Binder mutations against a Flavobacteriaceae DUF922 protease

The target, a DUF922 domain-containing Zn-dependent protease: MESLKYFILYFFFASLATSTVIAQEEEAILWSPEYRLSWDDFKGAPPSIGSIAATTASGISYYFSSTETNGKMEVDFTVRTYFYPQKSWYKPEICNAVILSHEQLHFDIAEMFARKMRQQLAVTRFSSNIKAEVREIYEQINKELADFQRQYDRETDFSRYVAQQQAWNAAIKEELGY

The starting design, a 70-residue minibinder: MKRYHVVVDGFSQRRSLIFDKDLTPEQREALEKKGYKLYESESDIPDFDALLDEDDDDDESEEEFEVDEE

Folding the sequences together gives this model.
Amino acid sequence: MESLKYFILYFFFASLATSTVIAQEEEAILWSPEYRLSWDDFKGAPPSIGSIAATTASGISYYFSSTETNGKMEVDFTVRTYFYPQKSWYKPEICNAVILSHEQLHFDIAEMFARKMRQQLAVTRFSSNIKAEVREIYEQINKELADFQRQYDRETDFSRYVAQQQAWNAAIKEELGY
Amino acid sequence: MKRYHVVVDGFSQRRSLIFDKDLTPEQREALEKKGYKLYESESDIPDFDALLDEDDDDDESEEEFEVDEE
Repeated sequence: MESLKYFILYFFFASLATSTVIAQEEEAILWSPEYRLSWDDFKGAPPSIGSIAATTASGISYYFSSTETNGKMEVDFTVRTYFYPQKSWYKPEICNAVILSHEQLHFDIAEMFARKMRQQLAVTRFSSNIKAEVREIYEQINKELADFQRQYDRETDFSRYVAQQQAWNAAIKEELGY
Repeated sequence: MKRYHVVVDGFSQRRSLIFDKDLTPEQREALEKKGYKLYESESDIPDFDALLDEDDDDDESEEEFEVDEE
């Protein structure tokens, strides 16, 4: 009876298929309007420099699939914003609600640019060079995201200007509609 | 038929800062007990701009694969 060989082979294929999804092995939190971060989500080890109170690791991921049928290409896009608990950390001795709101806004700002990317993808006509064309959109979106994140940090002085932090919190909340 | 897939993940790290002048005495003592190095302002931190740039790396991965579909 060769049934055990087939079960083992099937198990390995299933494991290989799931291992090709990079987010499967590292915890990631999908952005949603209903979930706000808590300090329990910040699971990384803080560095020895005392002047960094907290760090948010977040970004935009995309997935697309294409299928050719009778010479026609069908394309499906998914763009998601993730927060990475193992790459994010805080110092409990000094962090507070204002600092948490600063870190939450880093995650929210990433979603603003994910929405921009979804809009750009929806209005773009792709060629057979779609992989490079999507990559170019993603790289431009990330450049704009990085510039906006730096502006946010400059204007709030990395959470230290509480009134500016509160103004930014209100503006981004209104933009995202949560 | 075959379905071709592309997955790209990326992130960057962004931070909150705090300086010695912003701490209560209790907070300063707690950080010093854990051995963190404290600075009074950003001008006192060696290589401050490089510290921010080093920690703001965009990291990304890309995967492509085919899946047979019915």

The binder's long first strand paired with the target's backbone from A53 to S66, passing target H102, E103 and H106. Its loops and helices met the target around I52, I94 and F158, and its acidic second strand faced target K131 and R135. All structures and binding outcomes here were computed, and none was measured. Residues belong to the binder unless assigned to the target.

The first variant was V8F/D9S/E64W. V8 lay against target Y62 and Y138, D9 hydrogen-bonded to target S61, and E64 formed a salt bridge with target K131. It ranked about level with the start, which remained the running best. F8 also reached target R135, S9 kept the hydrogen bond, and W64 touched the lysine without pairing charges, suggesting some latitude at these positions.

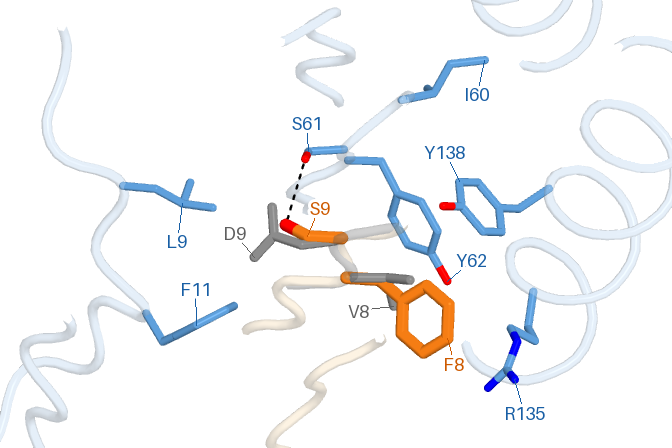
V8F and D9S near target S61, Y62, R135 and Y138, with old side chains gray, new ones orange and target residues blue. The close-ups each come from a single predicted structure, whose polar contacts are dashed; the text follows the consensus of the predictions, so the two can differ.

G10P/S12P changed two strand residues whose backbones bonded to target Y138 and S58, respectively. The variant was expected to be a much weaker binder. P12 kept a bond to target S58, but P10 only grazed target Y138, and Y4 lost its pairing with target S66. Proline lacks an amide hydrogen and restricts the backbone, so the pair probably strained the strand.

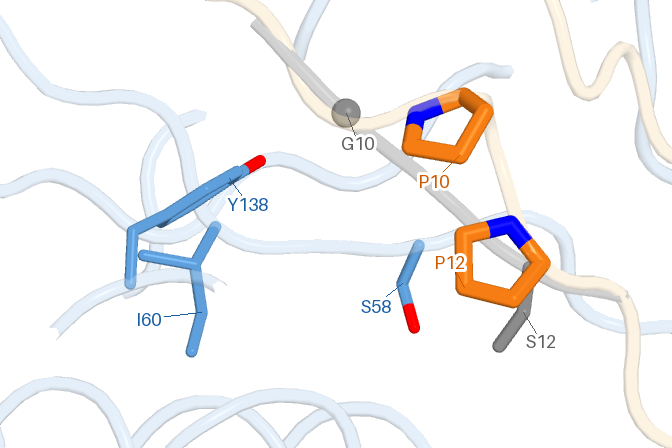
G10P and S12P beside target S58, I60 and Y138.

In S16R/I18V/K37N, the original S16 bonded to target A53, A54 and E103, I18 touched target A53 and I94, and K37 paired with the backbone of target S48 and G50. Binding was predicted to be severely impaired. No reliable pose emerged, leaving the cause uncertain, though arginine may have been too large for the serine's place.

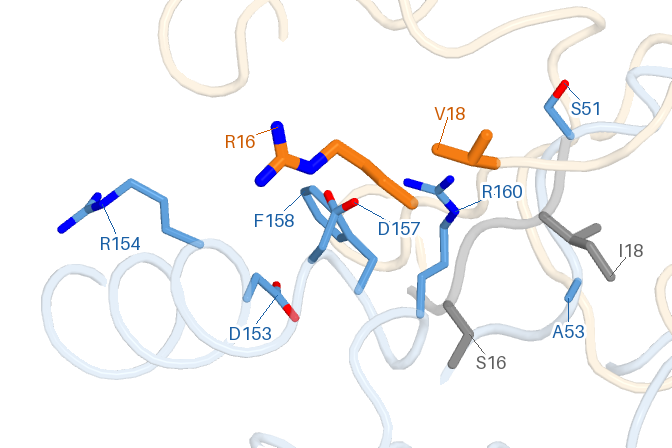
S16R and I18V overlaid on the earlier pose, near target S51, A53, F158 and R160.

R3E/D9W/S61A replaced R3 and D9, hydrogen-bonded to target S65 and S61 respectively, along with binder S61, which had no stable contact. Predicted affinity was essentially unchanged. Both hydrogen bonds disappeared, while W9 rested on target S61, so neither seemed essential.

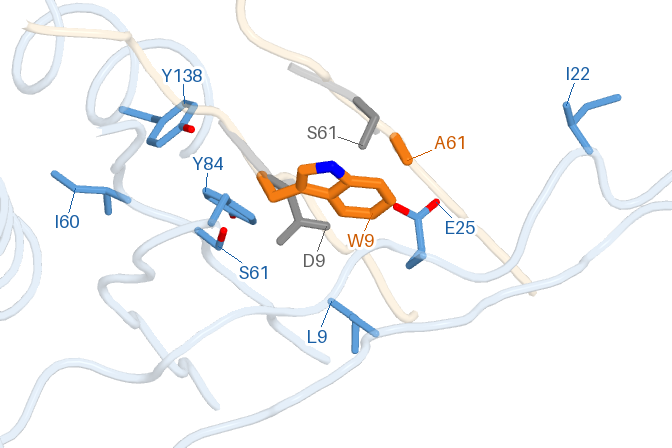
D9W and binder S61A, with target I60, S61, Y84 and Y138.

Next came H5Q/V8I/F19Y. H5 hydrogen-bonded to target Y63, V8 touched the two target tyrosines, and F19 lay against target S51 and R160. The combination was computed to be about neutral. I8 preserved the valine's contacts, and a new bond from Y19 to target D157 may have offset the one lost at position 5.

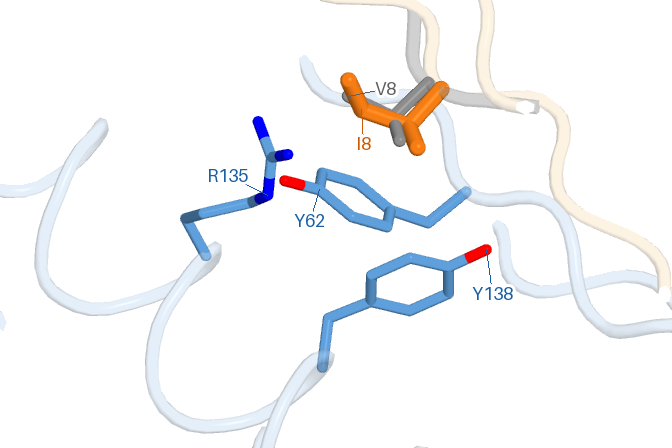
V8I beside target Y62, R135 and Y138.

K34N/S41D altered a lysine salt-bridged to target E93 and a serine with no lasting contact. The ranking hardly moved. N34 hydrogen-bonded to the same glutamate, apparently an adequate substitute for the charge pair.

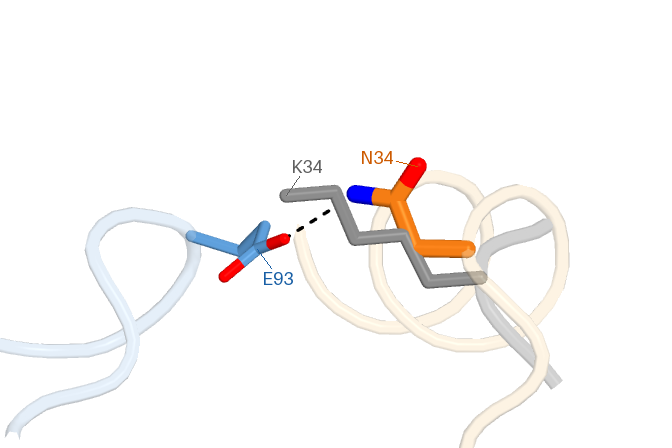
K34N next to target E93.

V6N/S61T changed V6, which paired with and leaned on target F64, and the noncontacting binder S61. This variant was expected to be a stronger binder and became the running best. N6 kept the valine's contacts and T61 made no steady ones, so the mutated sites did not explain the gain. Elsewhere, Y4 now reached target F64 and L31 reached target E93.

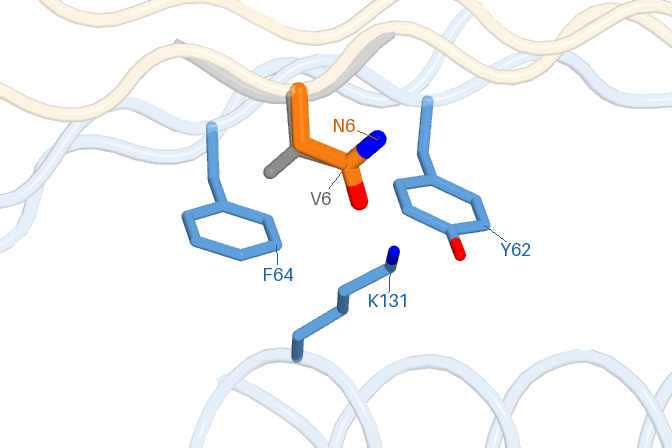
V6N among target Y62, F64 and K131.

Before R15P/I18F/D58L, R15 touched target I52 and bonded through its backbone to target H102, I18 met target S51, A53 and I94, and D58 had no steady partner. The mutations were predicted to impair binding. P15 added contact with target F158, F18 with target I52, and L58 with target Y138, yet K2 and R3 lost their hydrogen bonds to the target. Another strand proline may have been the cost, but it was not tested alone.

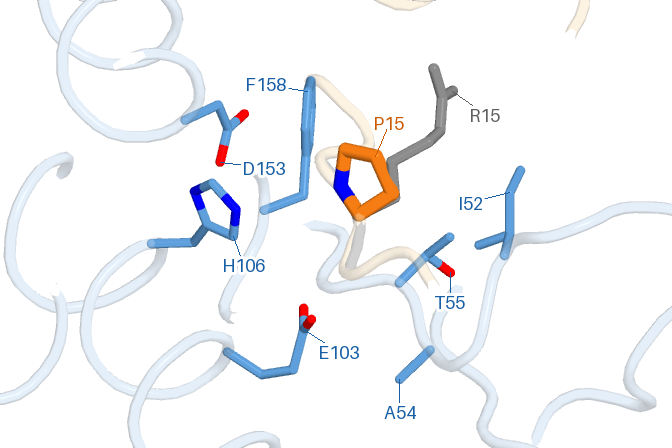
R15P near target I52, T55, E103 and F158.

F11Y/L23V/Y36V/D56W touched four regions. F11 sat against target A57, S58, Y84 and K87, L23 grazed target I94, Y36 met target S48 and K91, and D56 was salt-bridged to target R150. The set was computed to be favorable and was carried forward. Y11 kept most of its predecessor's contacts, V23 changed little, V36 retained only target S48, and W56 lay across target Y138, E139 and N142. Covering that helix face may have helped, as may new pairing between G10 and target I60.

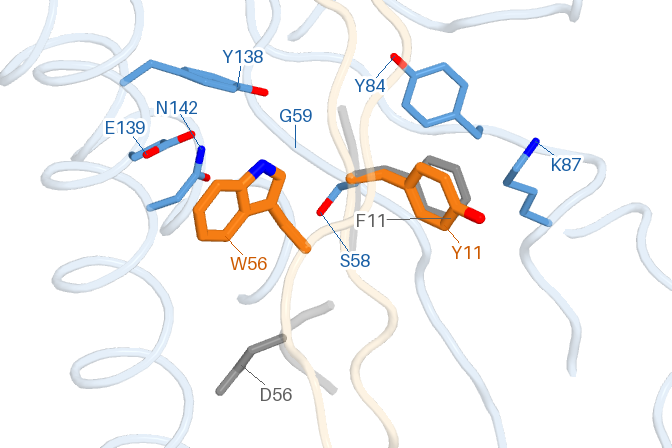
F11Y and D56W with target Y84, K87, Y138, E139 and N142.

In L17D/V23L/L38D/E66Q, L17 had rested against target I52 and F158, V23 and L38 had only skimmed the target, and E66 had made no stable contact. The variant ranked far lower. L23 reached target I94, but D17 lost target I52, and I18 and Y39 lost hydrogen bonds to target S51. A carboxylate was probably ill suited to the leucine's hydrophobic surroundings.

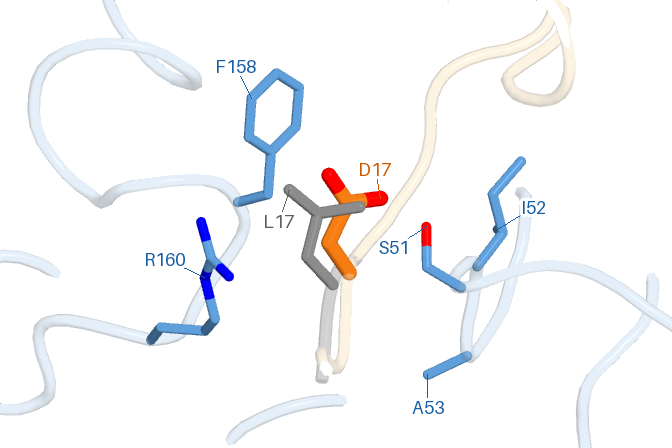
L17D beside target S51, I52 and F158.

L17H/D68E changed the same leucine between target I52 and F158, plus an aspartate with no steady contact. It was expected to reduce affinity sharply. H17 kept both neighbors and even bonded to the backbone of target S51, while E68 stayed unengaged. The likeliest reading was that a polar ring could not replace leucine's fit.

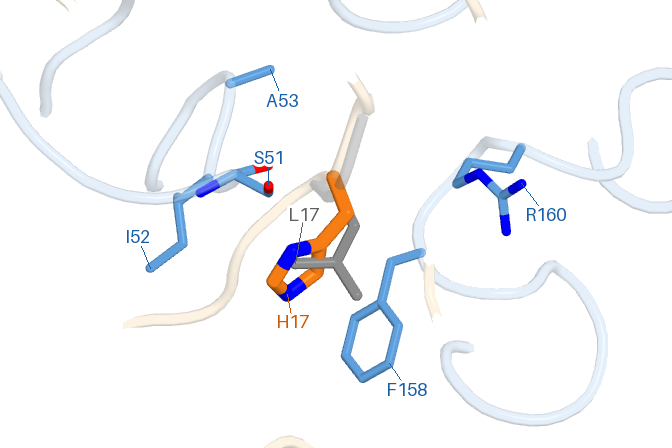
L17H near target S51, I52 and F158.

R15I/V36Y replaced R15, then touching target I52 and hydrogen-bonded to target T55, and V36, which met target S48. Predicted binding stayed about the same. I15 kept the backbone bond to target H102 and added target F158, while Y36 regained target K91. A positive charge at position 15 thus appeared dispensable.

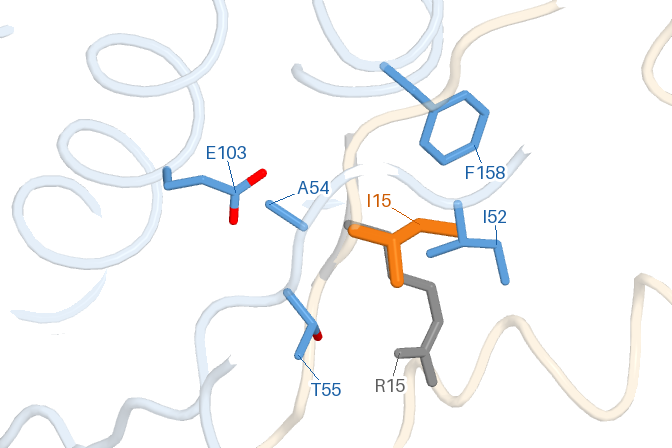
R15I with target I52, T55 and F158.

For V8S/Q13S/T61L, the outgoing V8 touched target Y62 and Y138, Q13 lay on target T55 and A57 and bonded to the backbone of target K87, and T61 had no stable partner. This was expected to be a weaker binder. S8 lost target Y138, S13 only brushed the target strand, and L61 remained unengaged. Both serines were probably too short to cover these surfaces.

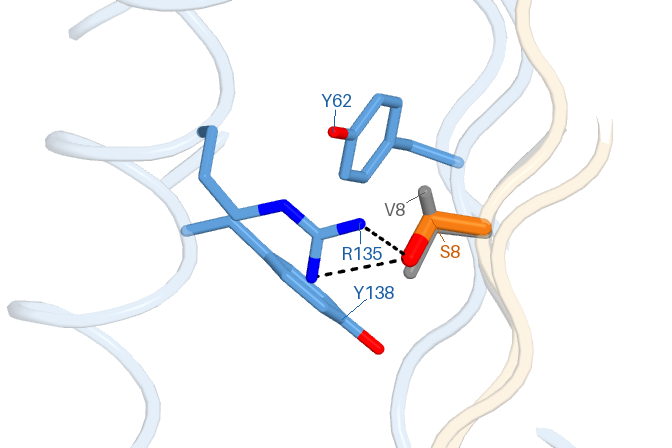
V8S near target Y62, R135 and Y138.

K2D/V8I/Y11Q/Q27K altered K2, backbone-paired with target E68, V8 by the target tyrosines, Y11 against target S58, Y84 and K87, and Q27 by target E93 and I94. It was computed to be highly unfavorable, and no dependable pose was found. V8I had been tolerated earlier, so suspicion fell on the other three, including the loss of the ring at position 11.

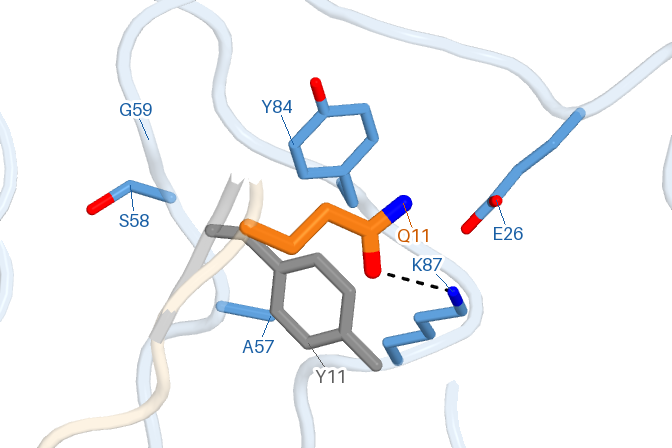
Y11Q beside target A57, S58, Y84 and K87.

Q13K/W56D/D58L changed Q13 by target T55, A57 and K87, W56 on target Y138, E139 and N142, and D58, by then salt-bridged to target R135. It was predicted to improve binding and became the running best. K13 kept target T55 and A57, D56 restored the bridge to target R150, and L58 took over target Y138 and N142. This arrangement plausibly supplied both hydrophobic cover and a charge pair, although D58L had also appeared in a lower-ranked variant.

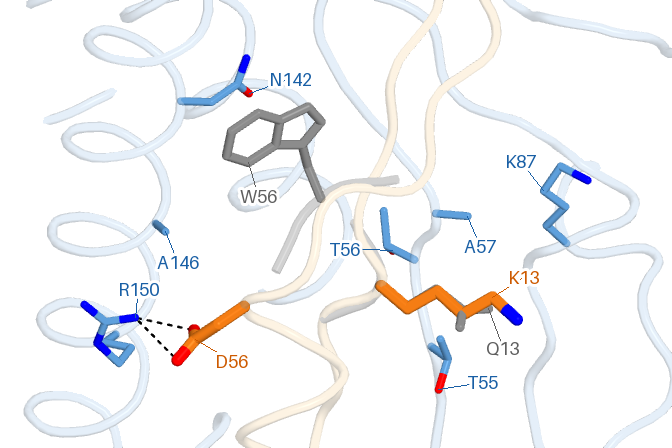
Q13K and W56D with target T55, A57, K87 and R150.

L17M/K37L/D56W replaced L17 against target I52 and F158, K37 in light contact with target G50 and S51, and D56 with its bridge to target R150. The variant ranked lower. M17 traded target I52 for S51, and L37 remained peripheral. W56 gave up the bridge and returned to target Y138 and N142, perhaps adding little now that L58 was available to cover them.

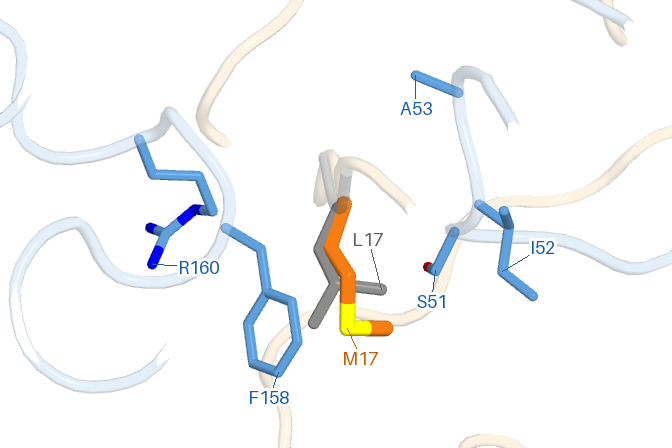
L17M near target S51, I52 and F158.

In R15K/I45T/E62D, R15 had touched target I52 and T55, I45 had met target S51, and E62 had bridged target K131 and R135. A large drop in affinity was predicted. D62 kept both bridges, K15 exchanged target T55 for F158, T45 lost its contact, and L58 slipped off target Y138. Since isoleucine had been tolerated at position 15, lost hydrophobic contacts were a plausible cause, though the size of the drop went unexplained.

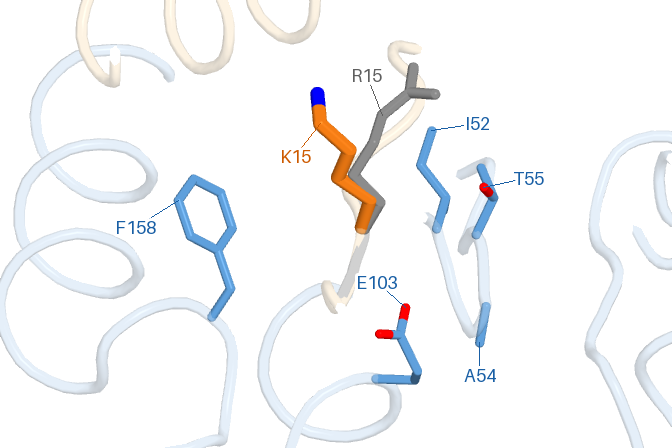
R15K beside target I52, T55 and F158.

K2R/S16R/F19M changed K2, which grazed target S66 and T67, S16 with its bonds to target E103, and F19 against target S51 and R160. It ranked far lower. R2 gained a bridge to target D76, but the start of the strand shifted register, and M19 kept only target R160. R16 lost target E103 and extended toward target I99, F158 and the like-charged R160, again suggesting a poor fit for arginine.

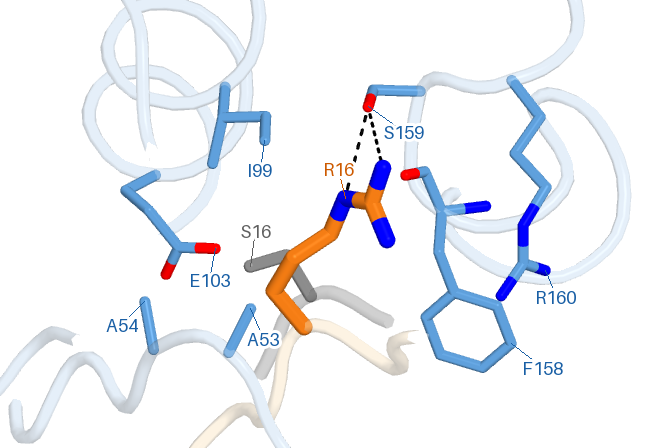
S16R among target A54, I99, E103, F158 and R160.

The best design overall came from the Q13K/W56D/D58L variant and carried V6N/F11Y/Q13K/L23V/Y36V/D58L/S61T relative to the start. It was expected to be a much stronger binder than the starting design, with a confidently predicted interface.

Its sequence: MKRYHNVVDGYSKRRSLIFDKDVTPEQREALEKKGVKLYESESDIPDFDALLDEDDDLDETEEEFEVDEE

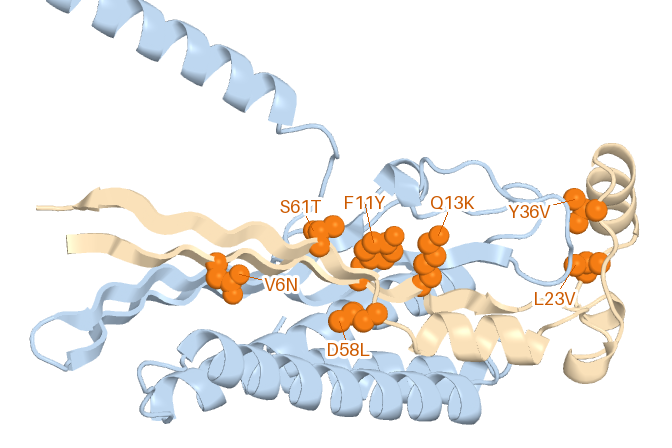
The final complex, with the target pale blue, the binder pale orange and side chains that differ from the start as orange spheres.

For this target, the predictions favored a continuous, proline-free strand paired with target A53 to S66. Along it they favored a hydrophobic residue at position 8 against target Y62 and Y138, an aromatic at 11 by target Y84 and K87, and a long side chain at 13 over target T55 and A57. The most consistent signals were for serine at 16, bonded to target E103, and leucine at 17, against target I52 and F158. Beyond the strand, they favored D56 by target R150 together with L58 on target Y138 and N142, and the best design retained acidic residues facing target K131 and R135. Positions 3, 5, 9, 34 and 64 appeared more forgiving. The changes to avoid were strand prolines, arginine at 16, polar residues at 17, and small serines at 8 and 13, though each was seen only alongside other mutations.